# Substitutions in a minibinder against a Bacilli AAA+ ATPase domain-containing protein

Target sequence: MEYIFLSGIHGVGKSTLVTKLRKEIEIKSFSVSDLIRRAGNNINTTAKNVSGISRNQELWKNELNKIEQDGCILLLDGHFCLLDSNSNITMLPFSTFEGTNMLKIILMQNKPQVIRERLLKRDNNEYSIELLEEFQNSEIRQTIKYSEQRNIELFIYDETEPFQELINFVRS

Starting binder sequence: QSSYDYLAPDLQKILKKANKKQLKRLIKRISKMKNAPKEEINKALETLAFRMKKQGFTIEDLEEELKKLDSSGERYETVKRLVQ

Modelled complex:
């Protein structure tokens, strides 16, 4: 299952970007977190994830492979870094994406002030600018590193970029 | 360059390298537009020049790639004019 990975921290504007892309291109989009939740809902387990993280990674990848593309471009919304409730930033191991067919990466970035405003509206949480800067910097570093190590095409997008160039990248 | 001031200095370097790679891809795509309408080619050249200026690239930074835009040099001169 070939897919385009849409990288960017929570609040950067990925859902809005997907909506814009769907106006021009036949796209099916899913988030990695949605696939994890679907995998968890399909498991009626009494031994809650005894085998740990690596089995959870197999389960969401199995959900990914069940998707019917129907001639659509598959867009997978995710990130390489997590922010926990204690404001700690954790980097996912790159092995998280092993066994998948990531064709291209779109890295979305934005000004921390814009991200903060969106997160306040969505989560009703106020994040410091410094924390959001650190979180976005970490995501950008990991995305570029992964792209280089795996020789995956990367397009870096922000809302000031000409949208047509993103369309061209997706269709190429 | 000021559009990325919110990023750490080492990350600005990493981003500039990645942006250069994107610009080289765009130049290659434009070089393959042999039979496209002139208006479409000119719009692509304007996009290239805009991104070079925004991302802080000079003609010298991409000289070898820009010379490959066409055989006549007309596209190269167009980008050179637009960046200045």
């Amino acid at each position: 299952m070939e897919y385009i990975f849409l990288s960017g921290i929570h609040g950067v504007g990925k859902s809005t970007l997907v909506t814009k892309l769907r106006k021009e291109i036949e796209i099916k989009s899913f988030s990695v977190s949605d696939l994890i939740r679907r995998a968890g809902n399909n498991i009626n387990t009494t031994a809650k994830n005894v085998s740990g993280i690596s089995r959870n990674q197999e389960l969401w990848k199995n959900e990914l492979n069940k998707i019917e593309q129907d001639g659509c471009i598959l867009l997978l919304d995710g990130h390489f870094c997590l922010l926990d409730s204690n404001s700690n930033i954790t980097m996912l191991p790159f092995s998280t994406f092993e066994g998948t067919n990531m064709l291209k990466i779109i890295l979305m970035q934005n000004k921390p002030q814009v991200i903060r405003e969106r997160l306040l509206k969505r989560d009703n949480n106020e994040y410091s600018i410094e924390l959001l800067e650190e979180f976005q910097n970490s995501e950008i570093r990991q995305t570029i590193k992964y792209s280089e190590q795996r020789n995956i095409e990367l397009f870096i997008y922000d809302e000031t970029e000409p949208f047509q160039e993103l369309i061209n990248f997706v269709r190429s | 360059q000021s559009s990325y001031d919110y990023l750490a200095p080492d990350l600005q370097k990493i981003l500039k390298k990645a942006n250069k790679k994107q610009l080289k891809r765009l130049i290659k795509r434009i070089s393959k537009m042999k039979n496209a309408p002139k208006e479409e080619i000119n719009k692509a050249l304007e996009t290239l020049a805009f991104r070079m200026k925004k991302q802080g690239f000079t003609i010298e930074d991409l000289e070898e790639e820009l010379k490959k835009l066409d055989s006549s040099g007309e596209r190269y001169e167009t980008v050179k004019r637009l960046v200045q």

The site on the target, an AAA+ ATPase domain-containing protein from Bacilli, included a strand carrying Leu154, Phe155 and Ile156, helical stretches spanning Glu133 to Glu148 and Glu165 to Phe169, and the segment from Gln109 to Pro112. Loops flanking the strand supplied Glu153, Asp158, Thr160, Glu161 and Pro162. Every residue numbered above 100 belongs to the target, since the binder had 84 residues.

All structures and binding effects described here came from computation, not experiment. Each variant made one substitution in the parent sequence, meaning the best design up to that point.

## Leu15→Val

The binder with Leu15→Val, in helix 1, was predicted to bind the target far more avidly than the starting sequence. The starting binder could not be placed reliably on the target, whereas in the variant Val15 rested against target Ile156. A compact, branched side chain may have fitted this hydrophobic spot better, though there were no trustworthy leucine contacts to compare. This variant became the parent sequence.

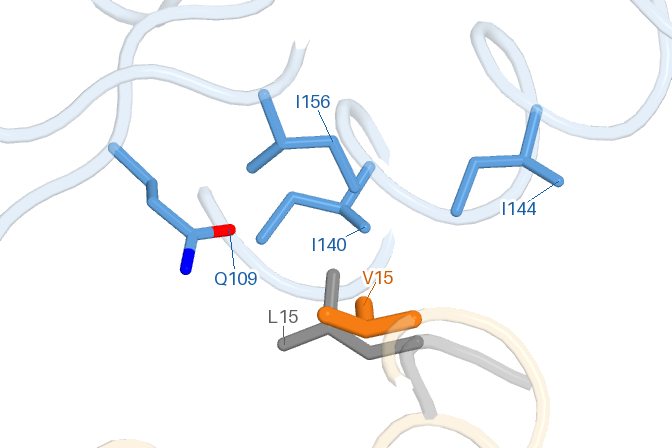
Leu15→Val, with the old side chain in gray, the new one in orange, and target Gln109, Ile140, Ile144 and Ile156 in blue. Here and below, any dashes link polar atoms that lie close in one sampled model; the text counts only contacts that most of the models share.

## Tyr6→Ser

Carrying Tyr6→Ser, the binder was predicted to bind far worse than the parent sequence. From its loop, Tyr6 had hydrogen-bonded to target Gln109 and lain against Asn110, Lys111 and Pro112. The much smaller serine reached only Pro112. Binder Tyr4 and Val15 also lost their packing, suggesting that the disturbance spread beyond this position.

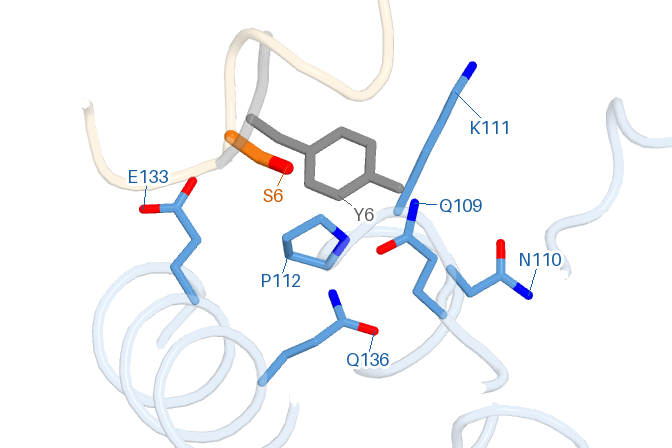
Tyr6→Ser with target Gln109, Asn110, Lys111 and Pro112.

## Phe50→Ser

Applied to the parent sequence, Phe50→Ser in helix 2 strongly disfavored predicted binding. The phenyl ring had packed against target Pro162, a common pairing of nonpolar rings, while serine made no lasting contact. Binder Arg51 also came away from target Phe155, and Gln22 from Leu154 and Phe169. The ring probably helped seat this side of the interface.

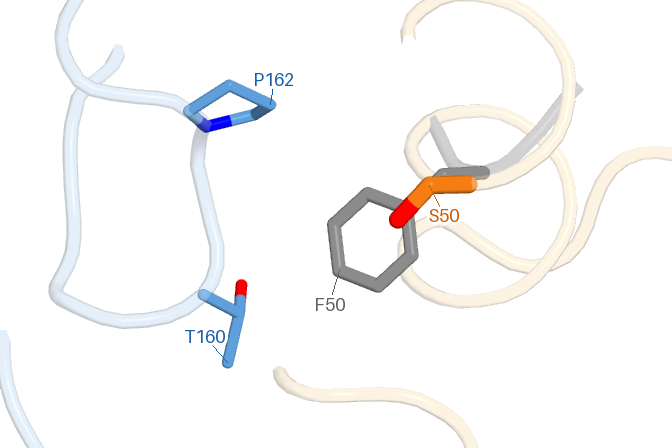
Phe50→Ser with target Thr160 and Pro162.

## Asp10→Ala

The Asp10→Ala form of the binder was expected to grip the target much less tightly than the parent sequence. Asp10, in helix 1, had formed a salt bridge with target Arg141. Alanine, short and uncharged, found no stable partner, and hydrogen bonds from binder Tyr6 and Gln22 disappeared too. Loss of the charge pair was the simplest explanation.

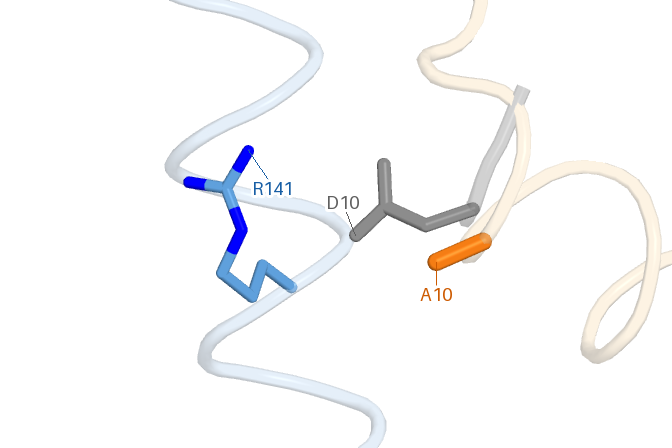
Asp10→Ala with target Arg141.

## Tyr6→Asp

For Tyr6→Asp, the computed verdict was that binding worsened greatly relative to the parent sequence. Aspartate kept none of the tyrosine's contacts with target Gln109 through Pro112, and its charge brought no salt bridge with Lys111. As with serine, binder Tyr4 and Val15 lost their packing. In this parent sequence, a short polar side chain apparently could not stand in for the ring.

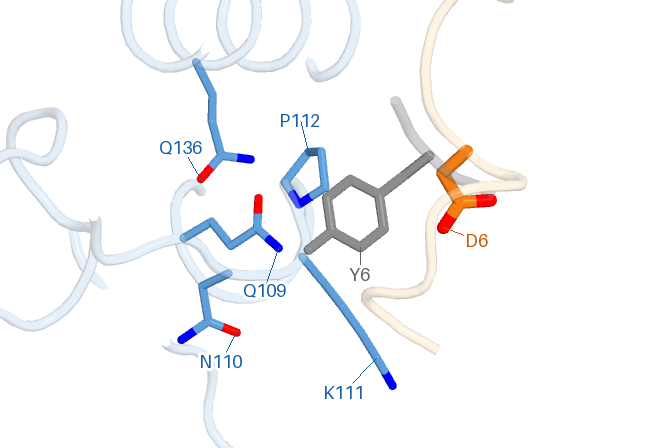
Tyr6→Asp with target Gln109, Asn110, Lys111, Pro112 and Gln136.

## Tyr4→Leu

The Tyr4→Leu variant's predicted affinity decreased from that of the parent sequence. The loop residue Tyr4 had leaned on target Gln109, which leucine only grazed. A flat aromatic ring may have covered the glutamine better than a shorter aliphatic group could. Other contacts shifted as well: binder Ala18 met target Ile156, while Thr47 left Glu165.

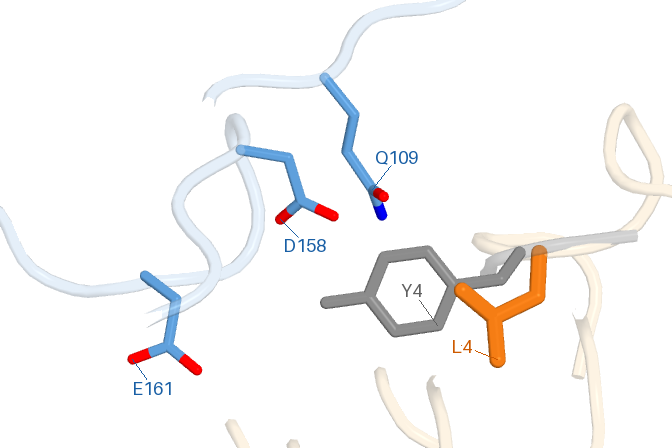
Tyr4→Leu with target Gln109, Asp158 and Glu161.

## Gln22→Phe

The binder with Gln22→Phe, in helix 1, was expected to bind far less avidly than the parent sequence. Both side chains packed against target Phe155 and Phe169, but only glutamine's amide could hydrogen-bond to the Leu154 backbone. Binder Arg25 also lost its salt bridge to target Glu153, and Arg29 switched from Glu165 to Glu153. The ring seemed to preserve packing at the expense of the surrounding polar network.

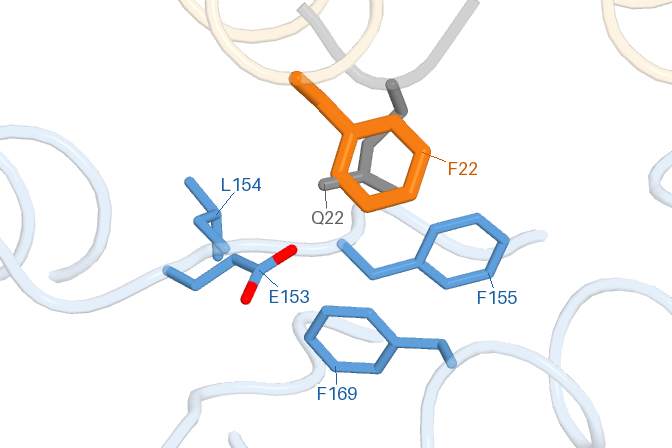
Gln22→Phe with target Glu153, Leu154, Phe155 and Phe169.

## Asn19→His

Carrying Asn19→His in helix 1, the binder was modelled as binding worse than the parent sequence. Asparagine had only brushed target Ile156, and histidine made similarly faint contact with Ile156 and Gln109. Elsewhere, binder Tyr6 lost its hydrogen bond, while Gln22 left target Phe169 and moved its hydrogen bond from the Leu154 backbone to that of Ile156. The bulkier ring may have acted indirectly, by nudging the binder's position.

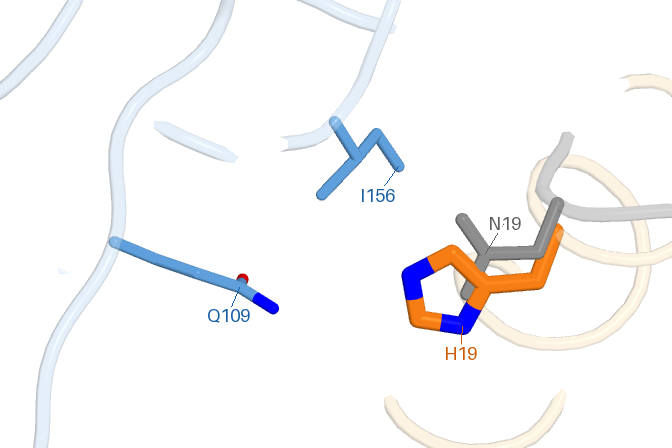
Asn19→His with target Gln109 and Ile156.

## Arg25→Met

Applied to the parent sequence, Arg25→Met in helix 1 disfavored computed binding. Arginine had both lain along target Glu153 and formed a salt bridge with it. Methionine, flexible but uncharged, scarcely reached the glutamate, suggesting that this acidic spot preferred a positive partner.

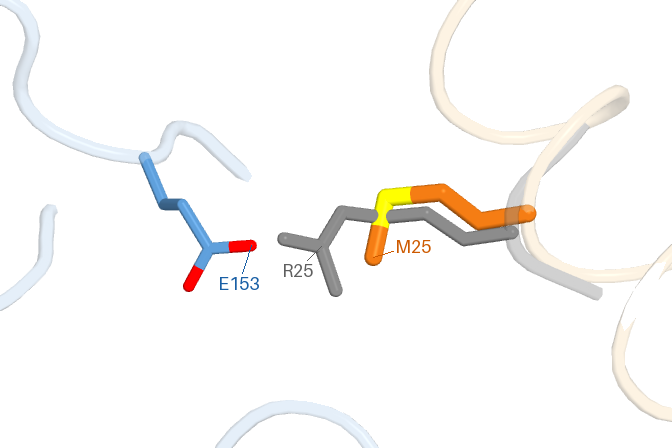
Arg25→Met with target Glu153.

## Arg29→Lys

The Arg29→Lys form was predicted to grip the target far less tightly than the parent sequence. Arg29, in helix 1, had made a salt bridge with target Glu165. Lysine kept the charge but lost the bridge, only skimming Asn168, and hydrogen bonds rearranged at binder Tyr4, Tyr6 and Gln22. Arginine's longer reach and broad guanidinium group probably mattered in addition to its charge.

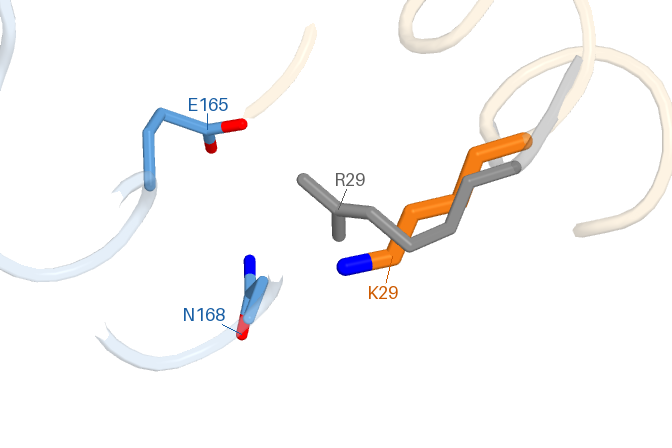
Arg29→Lys with target Glu165 and Asn168.

## Glu74→Asp

With Glu74→Asp in helix 4, predicted binding worsened sharply relative to the parent sequence. Neither side chain made lasting contact with the target, and the only contact change was new packing of binder Lys54 against target Glu161. The contacts did not explain this result. Aspartate generally suits helices less well than glutamate, so an effect on the binder's fold was one possibility.

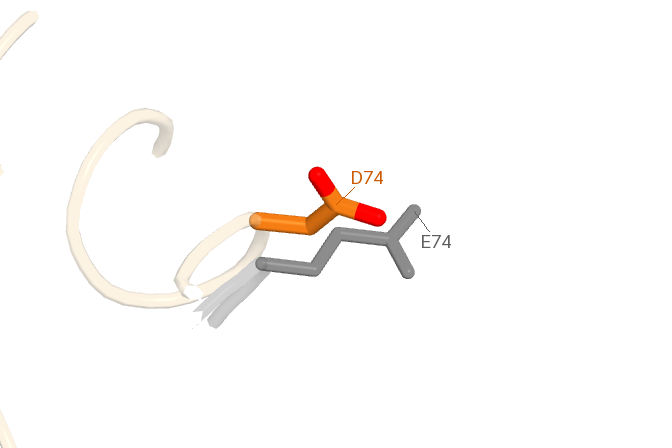
Glu74→Asp, with no target residue near enough to be drawn.

## Leu26→Met

The Leu26→Met variant's computed affinity stayed at about the level of the parent sequence. In helix 1, leucine had just grazed target Glu165, whereas methionine packed against it, and binder Lys54 gained packing with target Glu161. Extra nonpolar contact with a charged residue apparently offered little. The parent sequence kept Leu26.

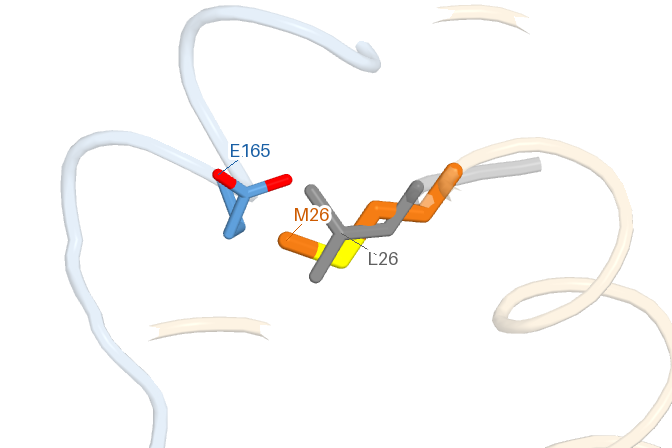
Leu26→Met with target Glu165.

## Arg29→Ile

The binder with Arg29→Ile was predicted to bind much less avidly than the parent sequence. The variant had no reliable placement on the target, so its contacts could not be read. Isoleucine cannot form arginine's salt bridge with target Glu165, which was a plausible cause.

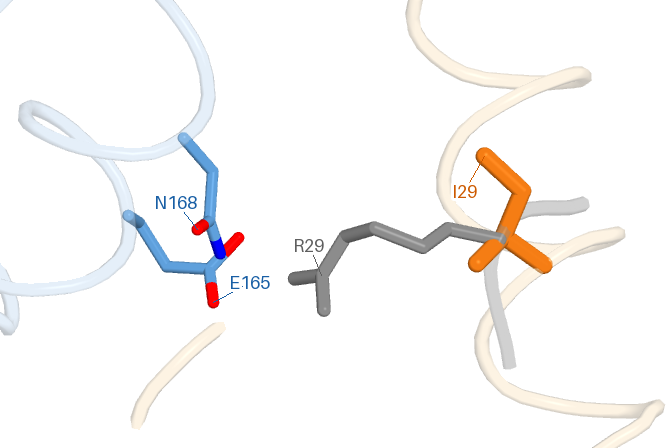
Arg29→Ile laid onto the parent sequence's pose, with target Glu165 and Asn168.

## Arg29→Leu

Carrying Arg29→Leu, the binder was expected to bind far worse than the parent sequence. The bridge to target Glu165 vanished with no stable contact in its place, and binder Gln22 and Arg51 lost contacts too. Leucine suits helices and lysine had kept the charge, yet both fared poorly, as had isoleucine. Together they pointed to the specific pairing of arginine with Glu165.

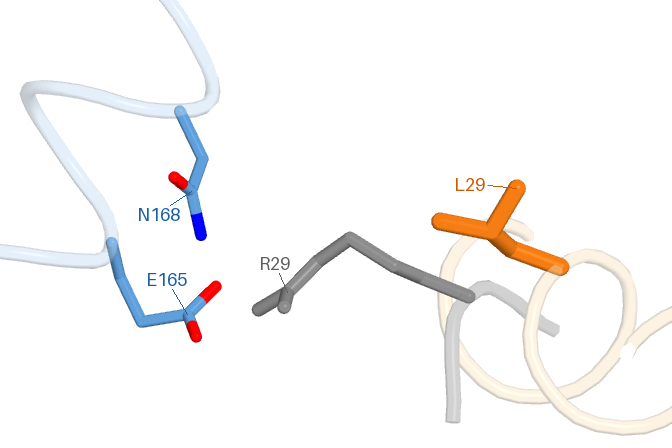
Arg29→Leu with target Glu165 and Asn168.

## Leu11→Val

Applied to the parent sequence, Leu11→Val in helix 1 favored predicted binding. Valine touched the same target residues as leucine: Asn137, Ile140 and Arg141. Around it, the backbone of binder Ala8 gained a hydrogen bond to target Asn137 and Ile14 settled against Arg141, although Tyr6 lost its hydrogen bond to Gln109. The smaller side chain may have let the helix sit closer. This variant, carrying Val11 and Val15, became the parent sequence.

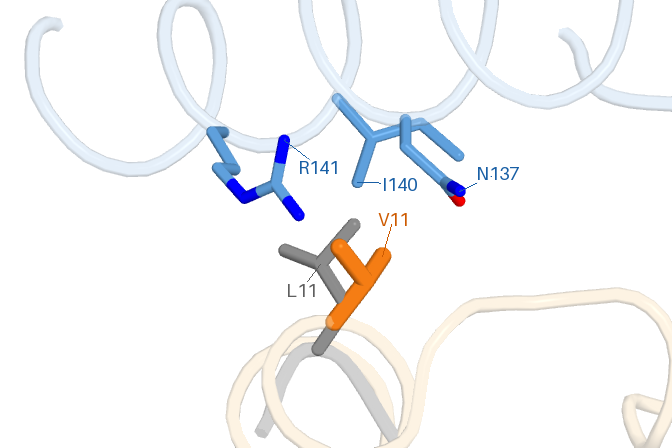
Leu11→Val with target Asn137, Ile140 and Arg141.

## Tyr6→Asn

The Tyr6→Asn form was modelled as gripping the target about as tightly as the new parent sequence. Of tyrosine's contacts with target Asn110, Lys111 and Pro112, asparagine kept only the last, and binder Tyr4 let go of target Gln109 and Asp158.

Serine had also kept only Pro112, so local contacts did not explain the different outcomes. Here, however, binder Val15 held its packing, and Tyr6 had already lost its hydrogen bond. The Val11 binder may have relied less on this loop, or asparagine may simply have been better tolerated. Tyr6 was retained.

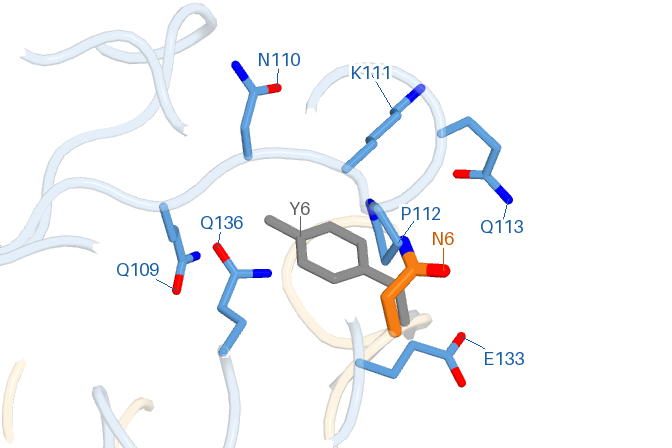
Tyr6→Asn with target Gln109, Asn110, Lys111, Pro112 and Gln113.

## Thr47→Tyr

For Thr47→Tyr in helix 2, the computed verdict was much weaker binding than that of the parent sequence. Tyrosine kept threonine's packing against target Pro162 and Glu165 and added a hydrogen bond to Glu161. However, binder Arg29 lost its bridge to Glu165, and Arg51 lost its packing against Phe155 and Pro162. The large ring probably crowded out interactions worth more than those gained.

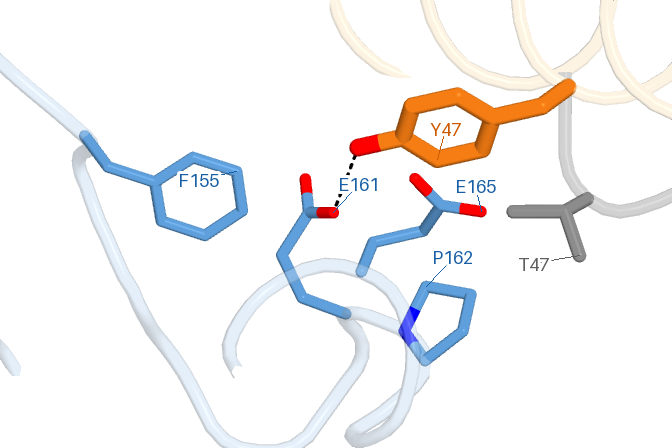
Thr47→Tyr with target Phe155, Glu161, Pro162 and Glu165.

## The design with Leu11→Val and Leu15→Val

The best design in the series carried Leu11→Val and Leu15→Val. It had a confidently modelled interface and was predicted to bind far better than the starting sequence.

Final binder sequence: QSSYDYLAPDVQKIVKKANKKQLKRLIKRISKMKNAPKEEINKALETLAFRMKKQGFTIEDLEEELKKLDSSGERYETVKRLVQ

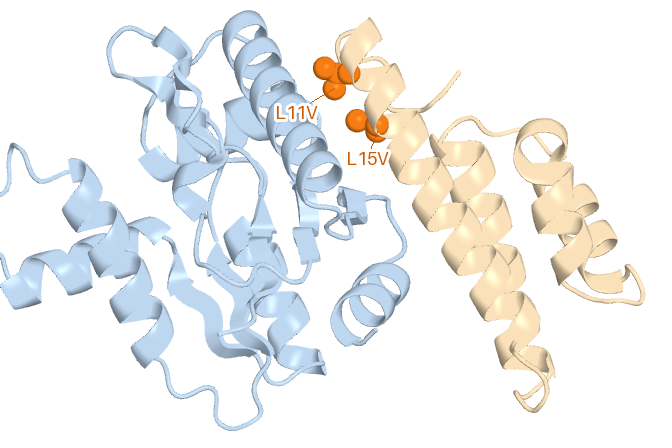
The whole final complex, with the target in pale blue, the binder in pale orange, and the side chains from Leu11→Val and Leu15→Val as orange spheres.

## What this target wants from a binder

Along binder helix 1, the predictions favored compact hydrophobic side chains: valine over leucine at position 15, against target Ile156, and at position 11, against Asn137, Ile140 and Arg141. They also favored well-matched polar partners, namely binder Asp10 for target Arg141, Gln22 for the Leu154 backbone, Arg25 beside Glu153, and specifically arginine at position 29 for Glu165.

In helix 2, they favored aromatic Phe50 and small Thr47 against target Pro162. Binder Arg51 and Lys54 formed salt bridges with the target's acidic loop in the final model, though neither was varied. In the binder's N-terminal loop, tyrosine was preferred to leucine at position 4 and to serine or aspartate at position 6, where asparagine was tolerated alongside Val11.

The predictions argued against removing charge partners, adding bulky rings at positions 19, 22 or 47, and assuming that conservative substitutions such as Arg29→Lys or Glu74→Asp were harmless. They favored side chains that fitted their own spot while leaving the key contacts of their neighbors intact.